User: The target is a dihydroneopterin aldolase/epimerase domain-containing protein from Chitinophagaceae, and the binder is a 66-residue minibinder. How does the starting design sit on it?
Target sequence: MLTVSLDSIKLLAPHGLYPQEHILGNSFEVDVDVNLPDAQPWPFADYTLIQQTVTKIFNKEGQLLESFVYNIHSALKELFPVSITVRVAVRKLNPPMPGVVGYAQVCYEK
Starting binder: GEVTVTEDADGTATLRYRHREDDNEYLEYEVRVSRDNPFVEEALAHLLDPEVREIFMAAWREVLRQ

Backbone model:
């Protein structure tokens, strides 16, 4: 099995349910793993296409991490139908509450 | 679903819940929080599925008892 990975794609976007999140924005990180058959002819997953897909989905309006995870995962499965599995993780960093050192992550693999 | 809690010496905790459909499919939630944050429950209410939120709140309250 061959894996193509982009780790810690960094995004700043005004997503969330708190009003101040829409004004101040939030920092997000995205991890992608595309697992491909290890057989000739060797499959290819373009890193640039992966990054563009993630960015495009984050530029759409959204409120929940699950929605971003599922939408990115769906788009990548369509782009790479030969993939065995695709793993997508989305992290929302440092929510706008004082003194927070943390994140929330949703990860989906199928 | 399996829930786990990992604590670090710096006062943070990582809460993780994984739901596996089969060998090739899972959904996982993970939250890293500081014990000093008074708004963890409010943040969880806005970021997580209600069932997962209750699982994480129970786990987090257990962390606070330590």
């Amino acid at each position: 099995m061959l894996t193509v990975s982009l780790d810690s794609i960094k995004l700043l976007a005004p997503h969330g349910l708190y009003p101040q999140e829409h004004i101040l924005g939030n920092s997000f990180e995205v991890d992608v793993d595309v697992n491909l058959p290890d057989a000739q002819p060797w499959p290819f997953a373009d890193y640039t296409l992966i990054q563009q897909t993630v960015t495009k989905i984050f530029n759409k309006e959204g409120q929940l991490l699950e929605s971003f995870v599922y939408n990115i995962h769906s788009a990548l499965k369509e782009l790479f139908p030969v993939s065995i599995t695709v793993r997508v993780a989305v992290r929302k960093l440092n929510p706008p509450m004082p003194g927070v050192v943390g994140y929330a992550q949703v990860c989906y693999e199928k | 679903g399996e829930v786990t809690v990992t604590e670090d010496a710096d006062g943070t905790a990582t809460l993780r819940y994984r739901h596996r459909e089969d060998d090739n499919e899972y959904l996982e939630y993970e939250v890293r929080v500081s014990r000093d944050n008074p708004f963890v429950e409010e943040a969880l209410a806005h970021l997580l599925d209600p069932e997962v939120r209750e699982i994480f709140m129970a786990a987090w309250r257990e962390v606070l008892r330590q």

Expert: The binder lays its strand 3 along the edge of a target strand, pairing backbone to backbone with target Y103, Q105, C107 and E109. Around that pairing, binder E25 hydrogen-bonds target Y108, Y29 bonds E66, and E30 bonds Y103. A loop adds H46, resting on target L17 and Y18, and L47, on A104. All of this is computed: structures and effects alike come from a structure prediction model, and no experiment has confirmed them.

User: Start with V31L+E42L. V31 is in strand 3 against target A104, and E42 is on helix 1 with no lasting target contact. What happens?

Expert: This candidate is predicted to be harmless, neither better nor worse to any meaningful degree, so the baseline stays as it is. L31 still touches A104, and L42 finds no steady partner. L48 gains a contact with target L64, but that brings no clear predicted benefit. Probably one oily side chain simply stands in for another at 31.

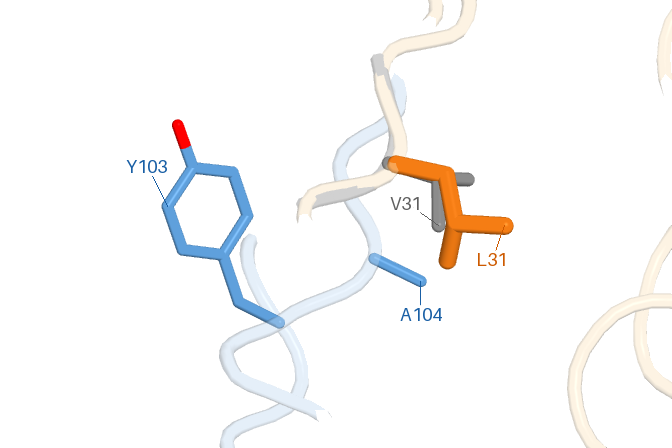
V31L beside target Y103 and A104, with the old side chain in gray, the new one in orange and the target's residues in blue. The close-ups each come from a single predicted structure, whose polar contacts are dashed; the text counts only contacts that most of the models share.

User: Next is H46V, in the loop that rests on target L17 and Y18. What does losing the histidine ring do?

Expert: H46V is predicted to strengthen binding, and it becomes the new baseline. The binder shifts, and V46 leaves L17 and Y18 for target L65 and K92, with a backbone hydrogen bond to L65. Nearby, L47 now meets L65, L27 reaches Y70, and S34 forms a backbone bond with V101. A likely reason is that valine, being nonpolar, suits L65 better than histidine does.

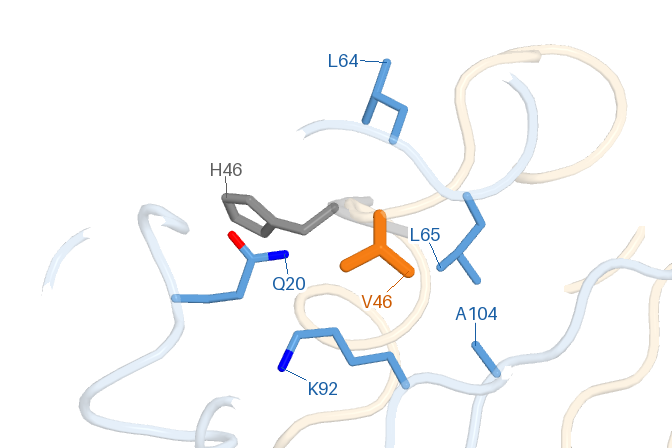
H46V near target L64, L65 and K92, with the old binder laid onto the new pose.

User: On that baseline, consider T12V+E30Q. T12 has only a slight contact with target V101, while E30 hydrogen-bonds Y103. Does removing E30's charge matter?

Expert: The pair is predicted to weaken binding, so the baseline is kept. Q30 retains every contact E30 had, including the bond to Y103, while V12 loses its light touch on V101. Elsewhere, R32 leaves G102 and V46 loses L65 altogether. Those losses may account for the result, but the contacts don't show which replacement causes them.

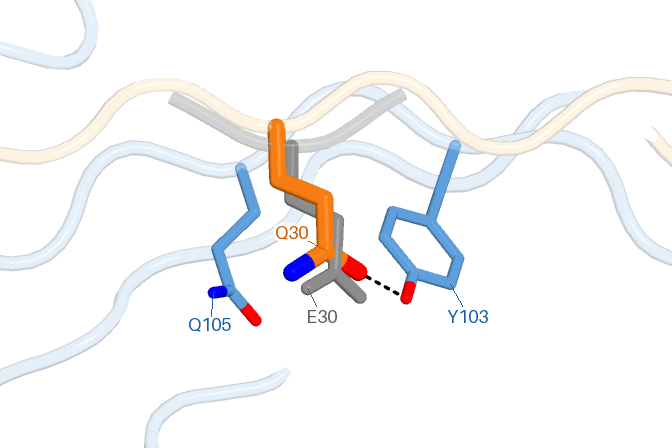
E30Q beside target Y103 and Q105.

User: What about two tryptophans in strand 3, E28W+R32W? E28 pairs with target C107 through its backbone, and R32 lies against G102 and Y103.

Expert: That candidate is predicted to be harmful, and the baseline doesn't change. Both backbone pairings survive, W28 adds contact with C107, and W32 swaps G102 for V101. However, Y26 loses its side-chain hydrogen bond to E109, and L27 loses Y70. Perhaps such bulky side chains disturb their neighbors, though the two can't be judged separately here.

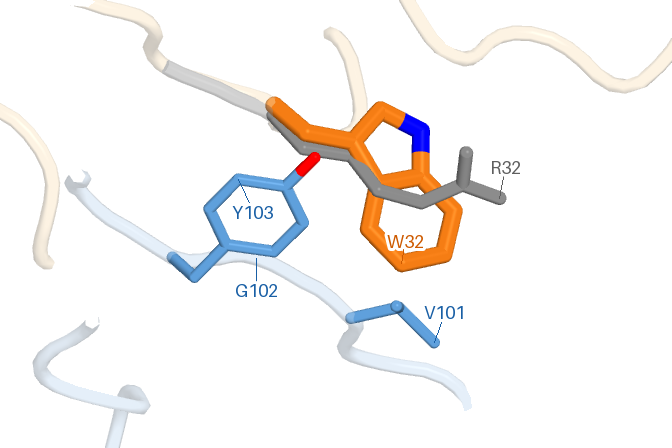
R32W beside target V101, G102 and Y103.

User: Try methionine at two leucines, L27M+L47M. L27 touches target Y70 and Y108, and L47 touches L65.

Expert: Binding is predicted to weaken, so both leucines remain in the baseline. M47 actually gains, adding K92, A104 and a backbone bond with L65, while M27 trades Y70 for V106. Against that, the backbone bonds from S34 to V101 and from V46 to L65 disappear, as does R32's contact with G102. Losing those backbone bonds is a plausible cause, but neither methionine can be blamed alone.

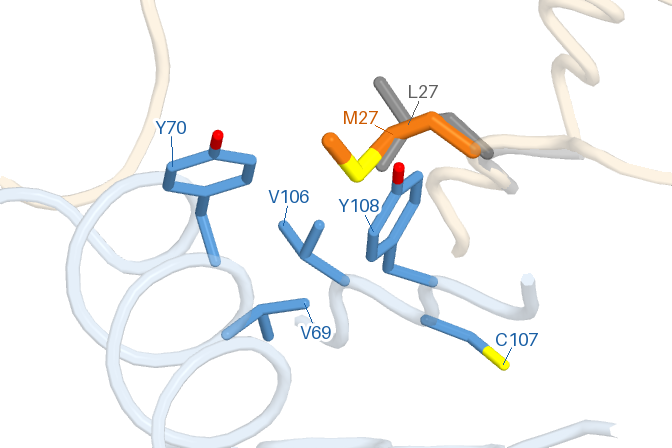
L27M among target Y70, V106 and Y108.

User: Now the loop after strand 3, with N37L+F39V. N37 only brushes target N94 and V100, while F39 sits against I23 and M97. Can smaller, greasier side chains do the job?

Expert: They are predicted to be harmful together, and the baseline holds. V39 loses I23 and M97 and merely grazes P98, while L37 has no steady contact at all. R32 also drops G102. Valine is probably too small to replace the phenylalanine ring, although the effect of N37L isn't separated out.

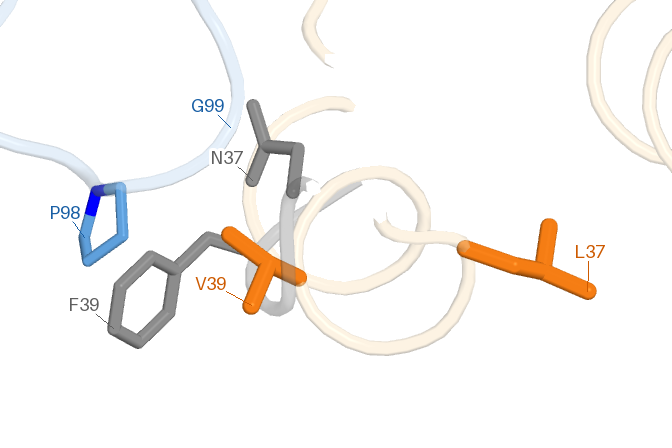
N37L and F39V near target P98 and G99, with the old binder laid onto the new pose.

User: If the ring matters, how does F39Y do on its own, keeping the ring and adding a hydroxyl?

Expert: F39Y is predicted to weaken binding, leaving F39 in the baseline. The pose moves, and Y39 meets P98 instead of I23 and M97. The backbone bonds from S34 to V101 and from V46 to L65 are lost, along with R32's contact with G102. Those broken bonds are a reasonable explanation, but why one hydroxyl would shift the binder is unclear.

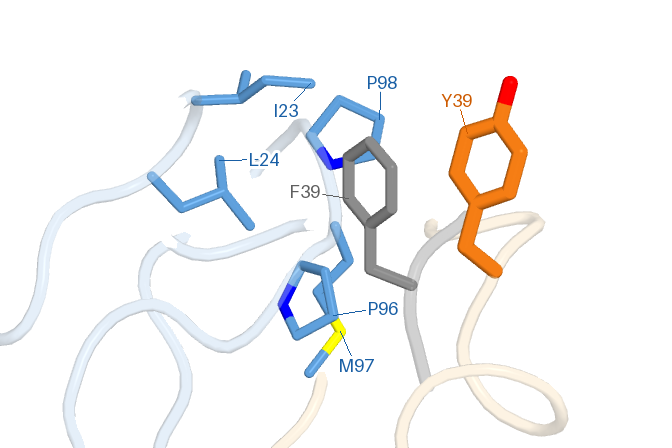
F39Y near target I23, M97 and P98.

User: Back to position 46, where valine holds target L65 and K92. What does V46S do?

Expert: It is predicted to be harmful, so V46 stays. S46 gives up the backbone bond to L65 and the contacts with L65 and K92, keeping only light touches on L17, Q63 and L64. L47 picks up K92, but R32, S34 and L48 each lose a contact. Serine is small and polar, which probably leaves L65 without an oily partner.

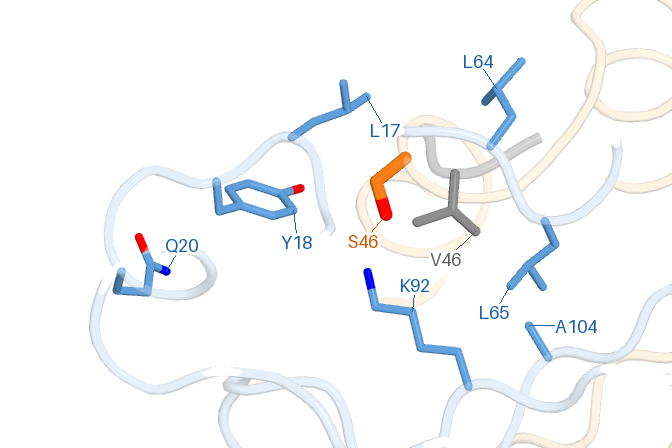
V46S near target L64, L65 and K92.

User: Consider V33L+F39Y. V33, in strand 3, lightly touches target V101, and F39 is again against I23 and M97. Does the tyrosine behave differently with a leucine at 33?

Expert: This pair is predicted to strengthen binding, and it joins the baseline. Y39 keeps M97 this time, though not I23, and L33 lightly touches N94 as well as V101. Since F39Y alone is predicted to be harmful, the larger leucine may help the tyrosine fit. V33L hasn't been tested alone, so the gain belongs to the pair.

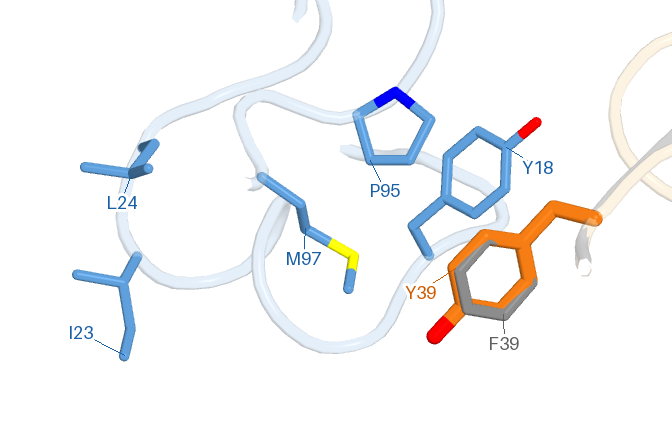
F39Y near target I23 and M97.

User: Helix 1 next, with E42F+A45D. E42 has no steady contact, and A45 only skims target L64. Would reaching further help?

Expert: The candidate is predicted to weaken binding despite reaching further, so the baseline remains. F42 now touches Y18, and D45 touches L17. One possible reason is that a charged aspartate is a poor match for oily L17, but the two replacements aren't separated.

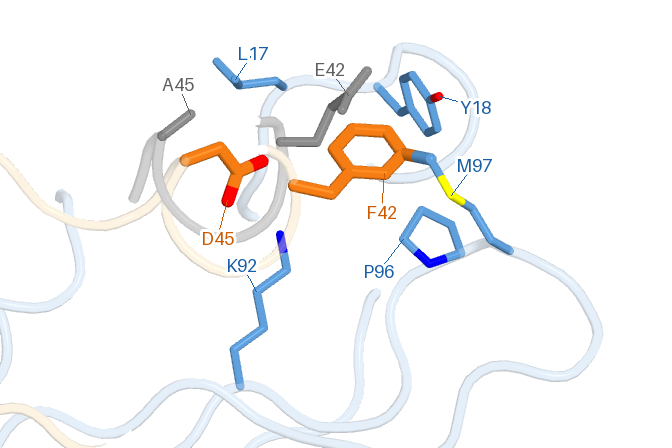
E42F and A45D near target L17 and Y18.

User: What about two lysines, Y26K+L48K? Y26 contacts target C107 and E109 and hydrogen-bonds E109, while L48 lies on L64 and E66.

Expert: Together they are predicted to be helpful, and both enter the baseline. K26 keeps only its backbone pairing with E109, losing the side-chain contacts, and L27 leaves Y70. K48 retains L64, E66 and its backbone's hydrogen bond to E66. Positive lysines may suit the negative charges of E109 and E66, although no new charged contact appears, and the credit can't be divided.

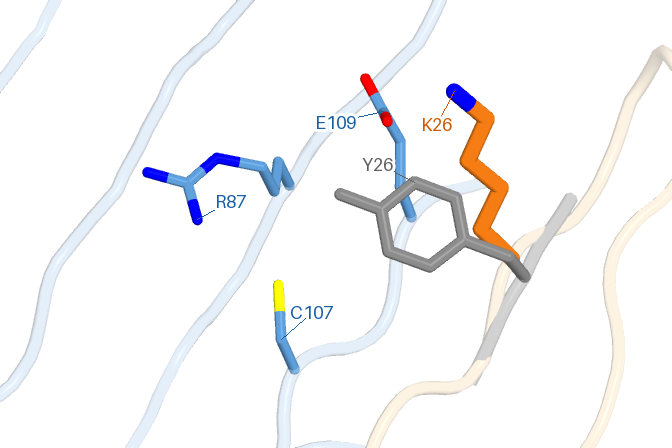
Y26K near target C107 and E109.

User: Now L27M alone, on this baseline, where L27 touches only target Y108. Is methionine acceptable without the change at 47?

Expert: It is predicted to be harmful, so L27 is kept. M27 touches Y70 and V106 as well as Y108, which is more contact than leucine makes. The contacts therefore don't explain the result.

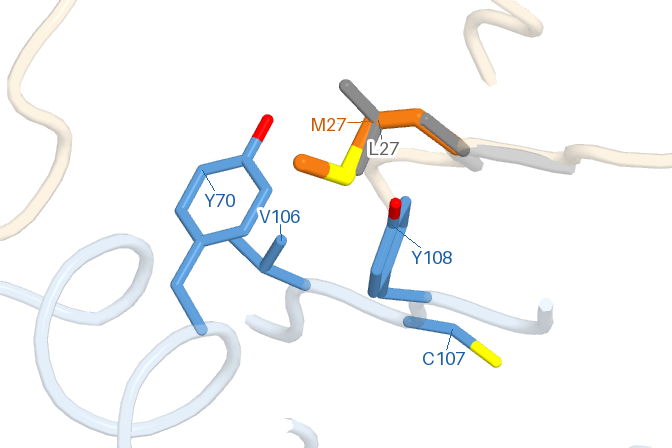
L27M among target Y70, V106 and Y108.

User: And R32F? R32 pairs with target Y103 through its backbone and also rests against that tyrosine. Could ring against ring work?

Expert: R32F is predicted to weaken binding severely, and the baseline keeps its arginine. The model finds no placement it can trust, so there are no new contacts to interpret. Phenylalanine lacks arginine's positive charge, which may matter here, but that is only an inference.

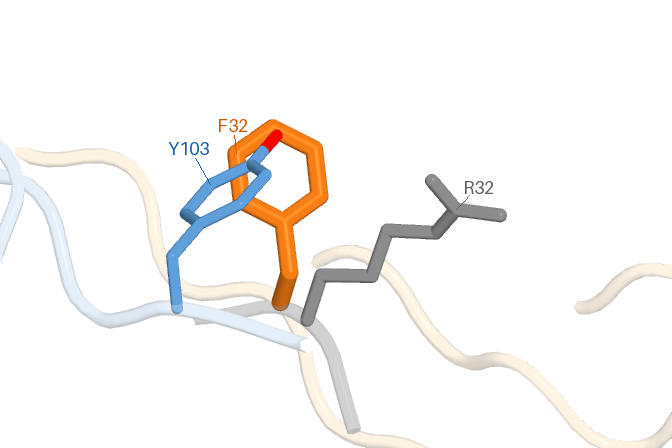
R32F beside target Y103, with the variant laid onto the earlier design's pose.

User: Return to helix 1 with E42M. E42 now just skims target L17 and Y18. Does a single oily side chain there do any harm?

Expert: Yes, it is predicted to be very harmful, so E42 stays. The binder shifts, and V46 loses all its contacts with L65 and K92. New contacts appear, with W60 and V63 on M97 and a salt bridge from R61 to E66, but they don't make up for it in the prediction. Losing V46's hold is the likeliest cause, though why M42 triggers the shift isn't evident.

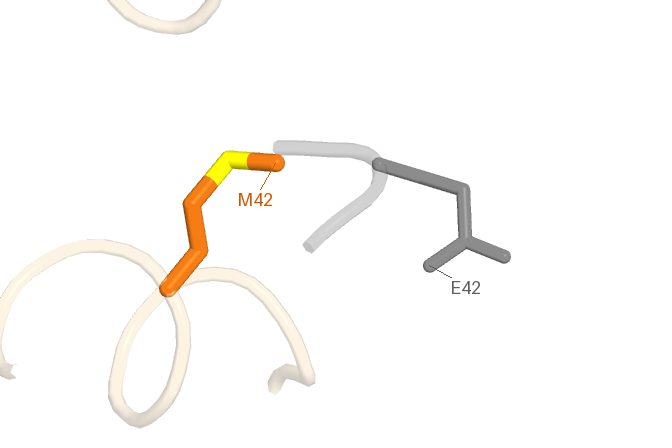
E42M on the binder's helix 1, with the old binder laid onto the new pose and no target residue close enough to be drawn.

User: What of Y39F+L47P? Y39 now rests on target Y18, and L47 on L65.

Expert: This candidate is predicted to weaken binding drastically, and the baseline is unchanged. Again the model offers no dependable placement, so contacts can't explain the drop. Proline's rigidity might upset the loop at 47, but the two replacements can't be told apart.

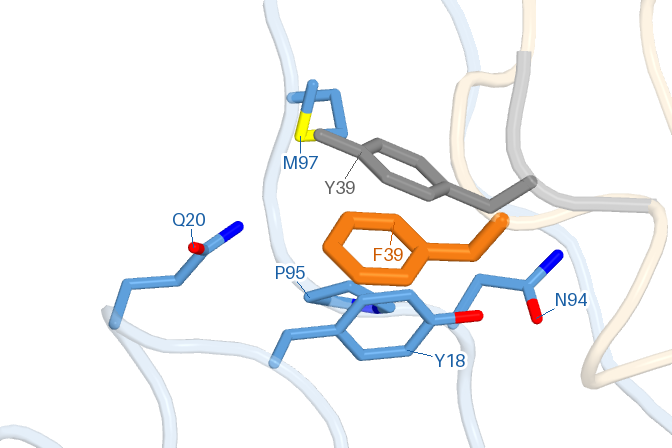
Y39F near target Y18 and M97, with the variant laid onto the earlier design's pose.

User: Consider L33V+S34T, late in strand 3. L33 grazes target N94, and S34 sits on V100.

Expert: The pair is predicted to be harmful, so L33 and S34 remain. V33 no longer makes steady contact with the target, and T34 touches V100 only faintly. Valine's shorter side chain probably can't reach as far as leucine's, but the share due to S34T is unknown.

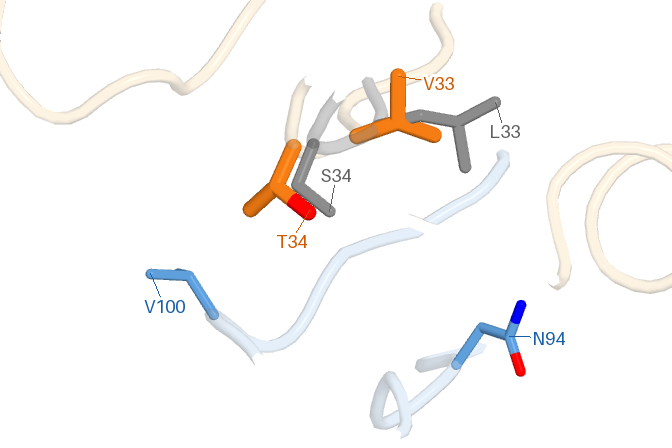
L33V and S34T near target N94 and V100.

User: Finally for strand 3, what does E30K do, reversing the charge beside target Y103?

Expert: E30K is predicted to be severely harmful, and the baseline keeps E30. K30 still pairs with Q105 through its backbone and touches Y103 and Q105, but the hydrogen bond to Y103 is gone. Losing that bond while reversing the charge is the likely reason.

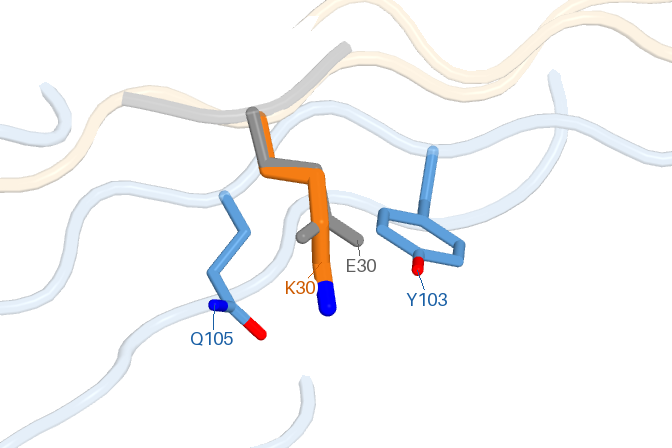
E30K beside target Y103 and Q105.

User: Which design is best overall, then?

Expert: The baseline with Y26K, V33L, F39Y, H46V and L48K is the best of these, predicted to bind far more strongly than the start.
Final design: GEVTVTEDADGTATLRYRHREDDNEKLEYEVRLSRDNPYVEEALAVLKDPEVREIFMAAWREVLRQ

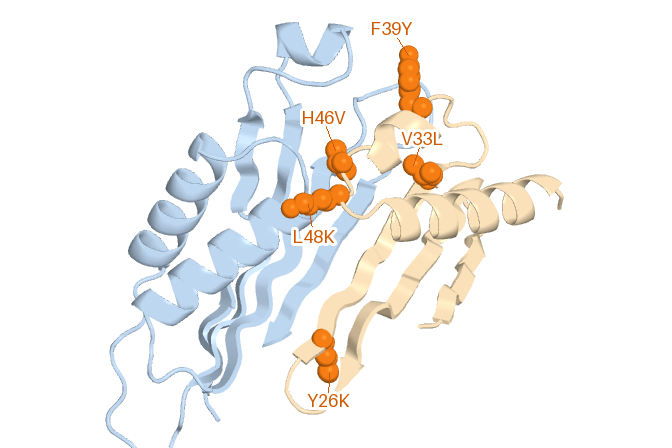
The whole final complex, with the target in pale blue, the binder in pale orange and the side chains that differ from the start as orange spheres.

User: What does this target want from a binder?

Expert: The predictions favor a strand paired along target Y103 to E109, with its polar side chains chosen carefully. E30 should stay glutamate: lysine is severely harmful, and glutamine looks unfavorable, though it was tried only with T12V. R32 should stay arginine, since phenylalanine is severely harmful and tryptophan does poorly alongside E28W. Leucine is preferred over methionine at 27. E25 and Y29 also hold target Y108 and E66, but no replacement tests them.

In the loops, position 46 calls for a nonpolar side chain such as valine against L65, ahead of histidine or serine. Position 39 favors tyrosine when leucine is at 33, but not with valine there. Lysines at 26 and 48, near E109 and E66, help as a pair, yet lysine at 30 shows that positive charge isn't welcome everywhere.

The predictions also advise against methionine at 42, and against assuming that more contact means better binding: E42F+A45D and L27M both add contacts and are still predicted to be harmful.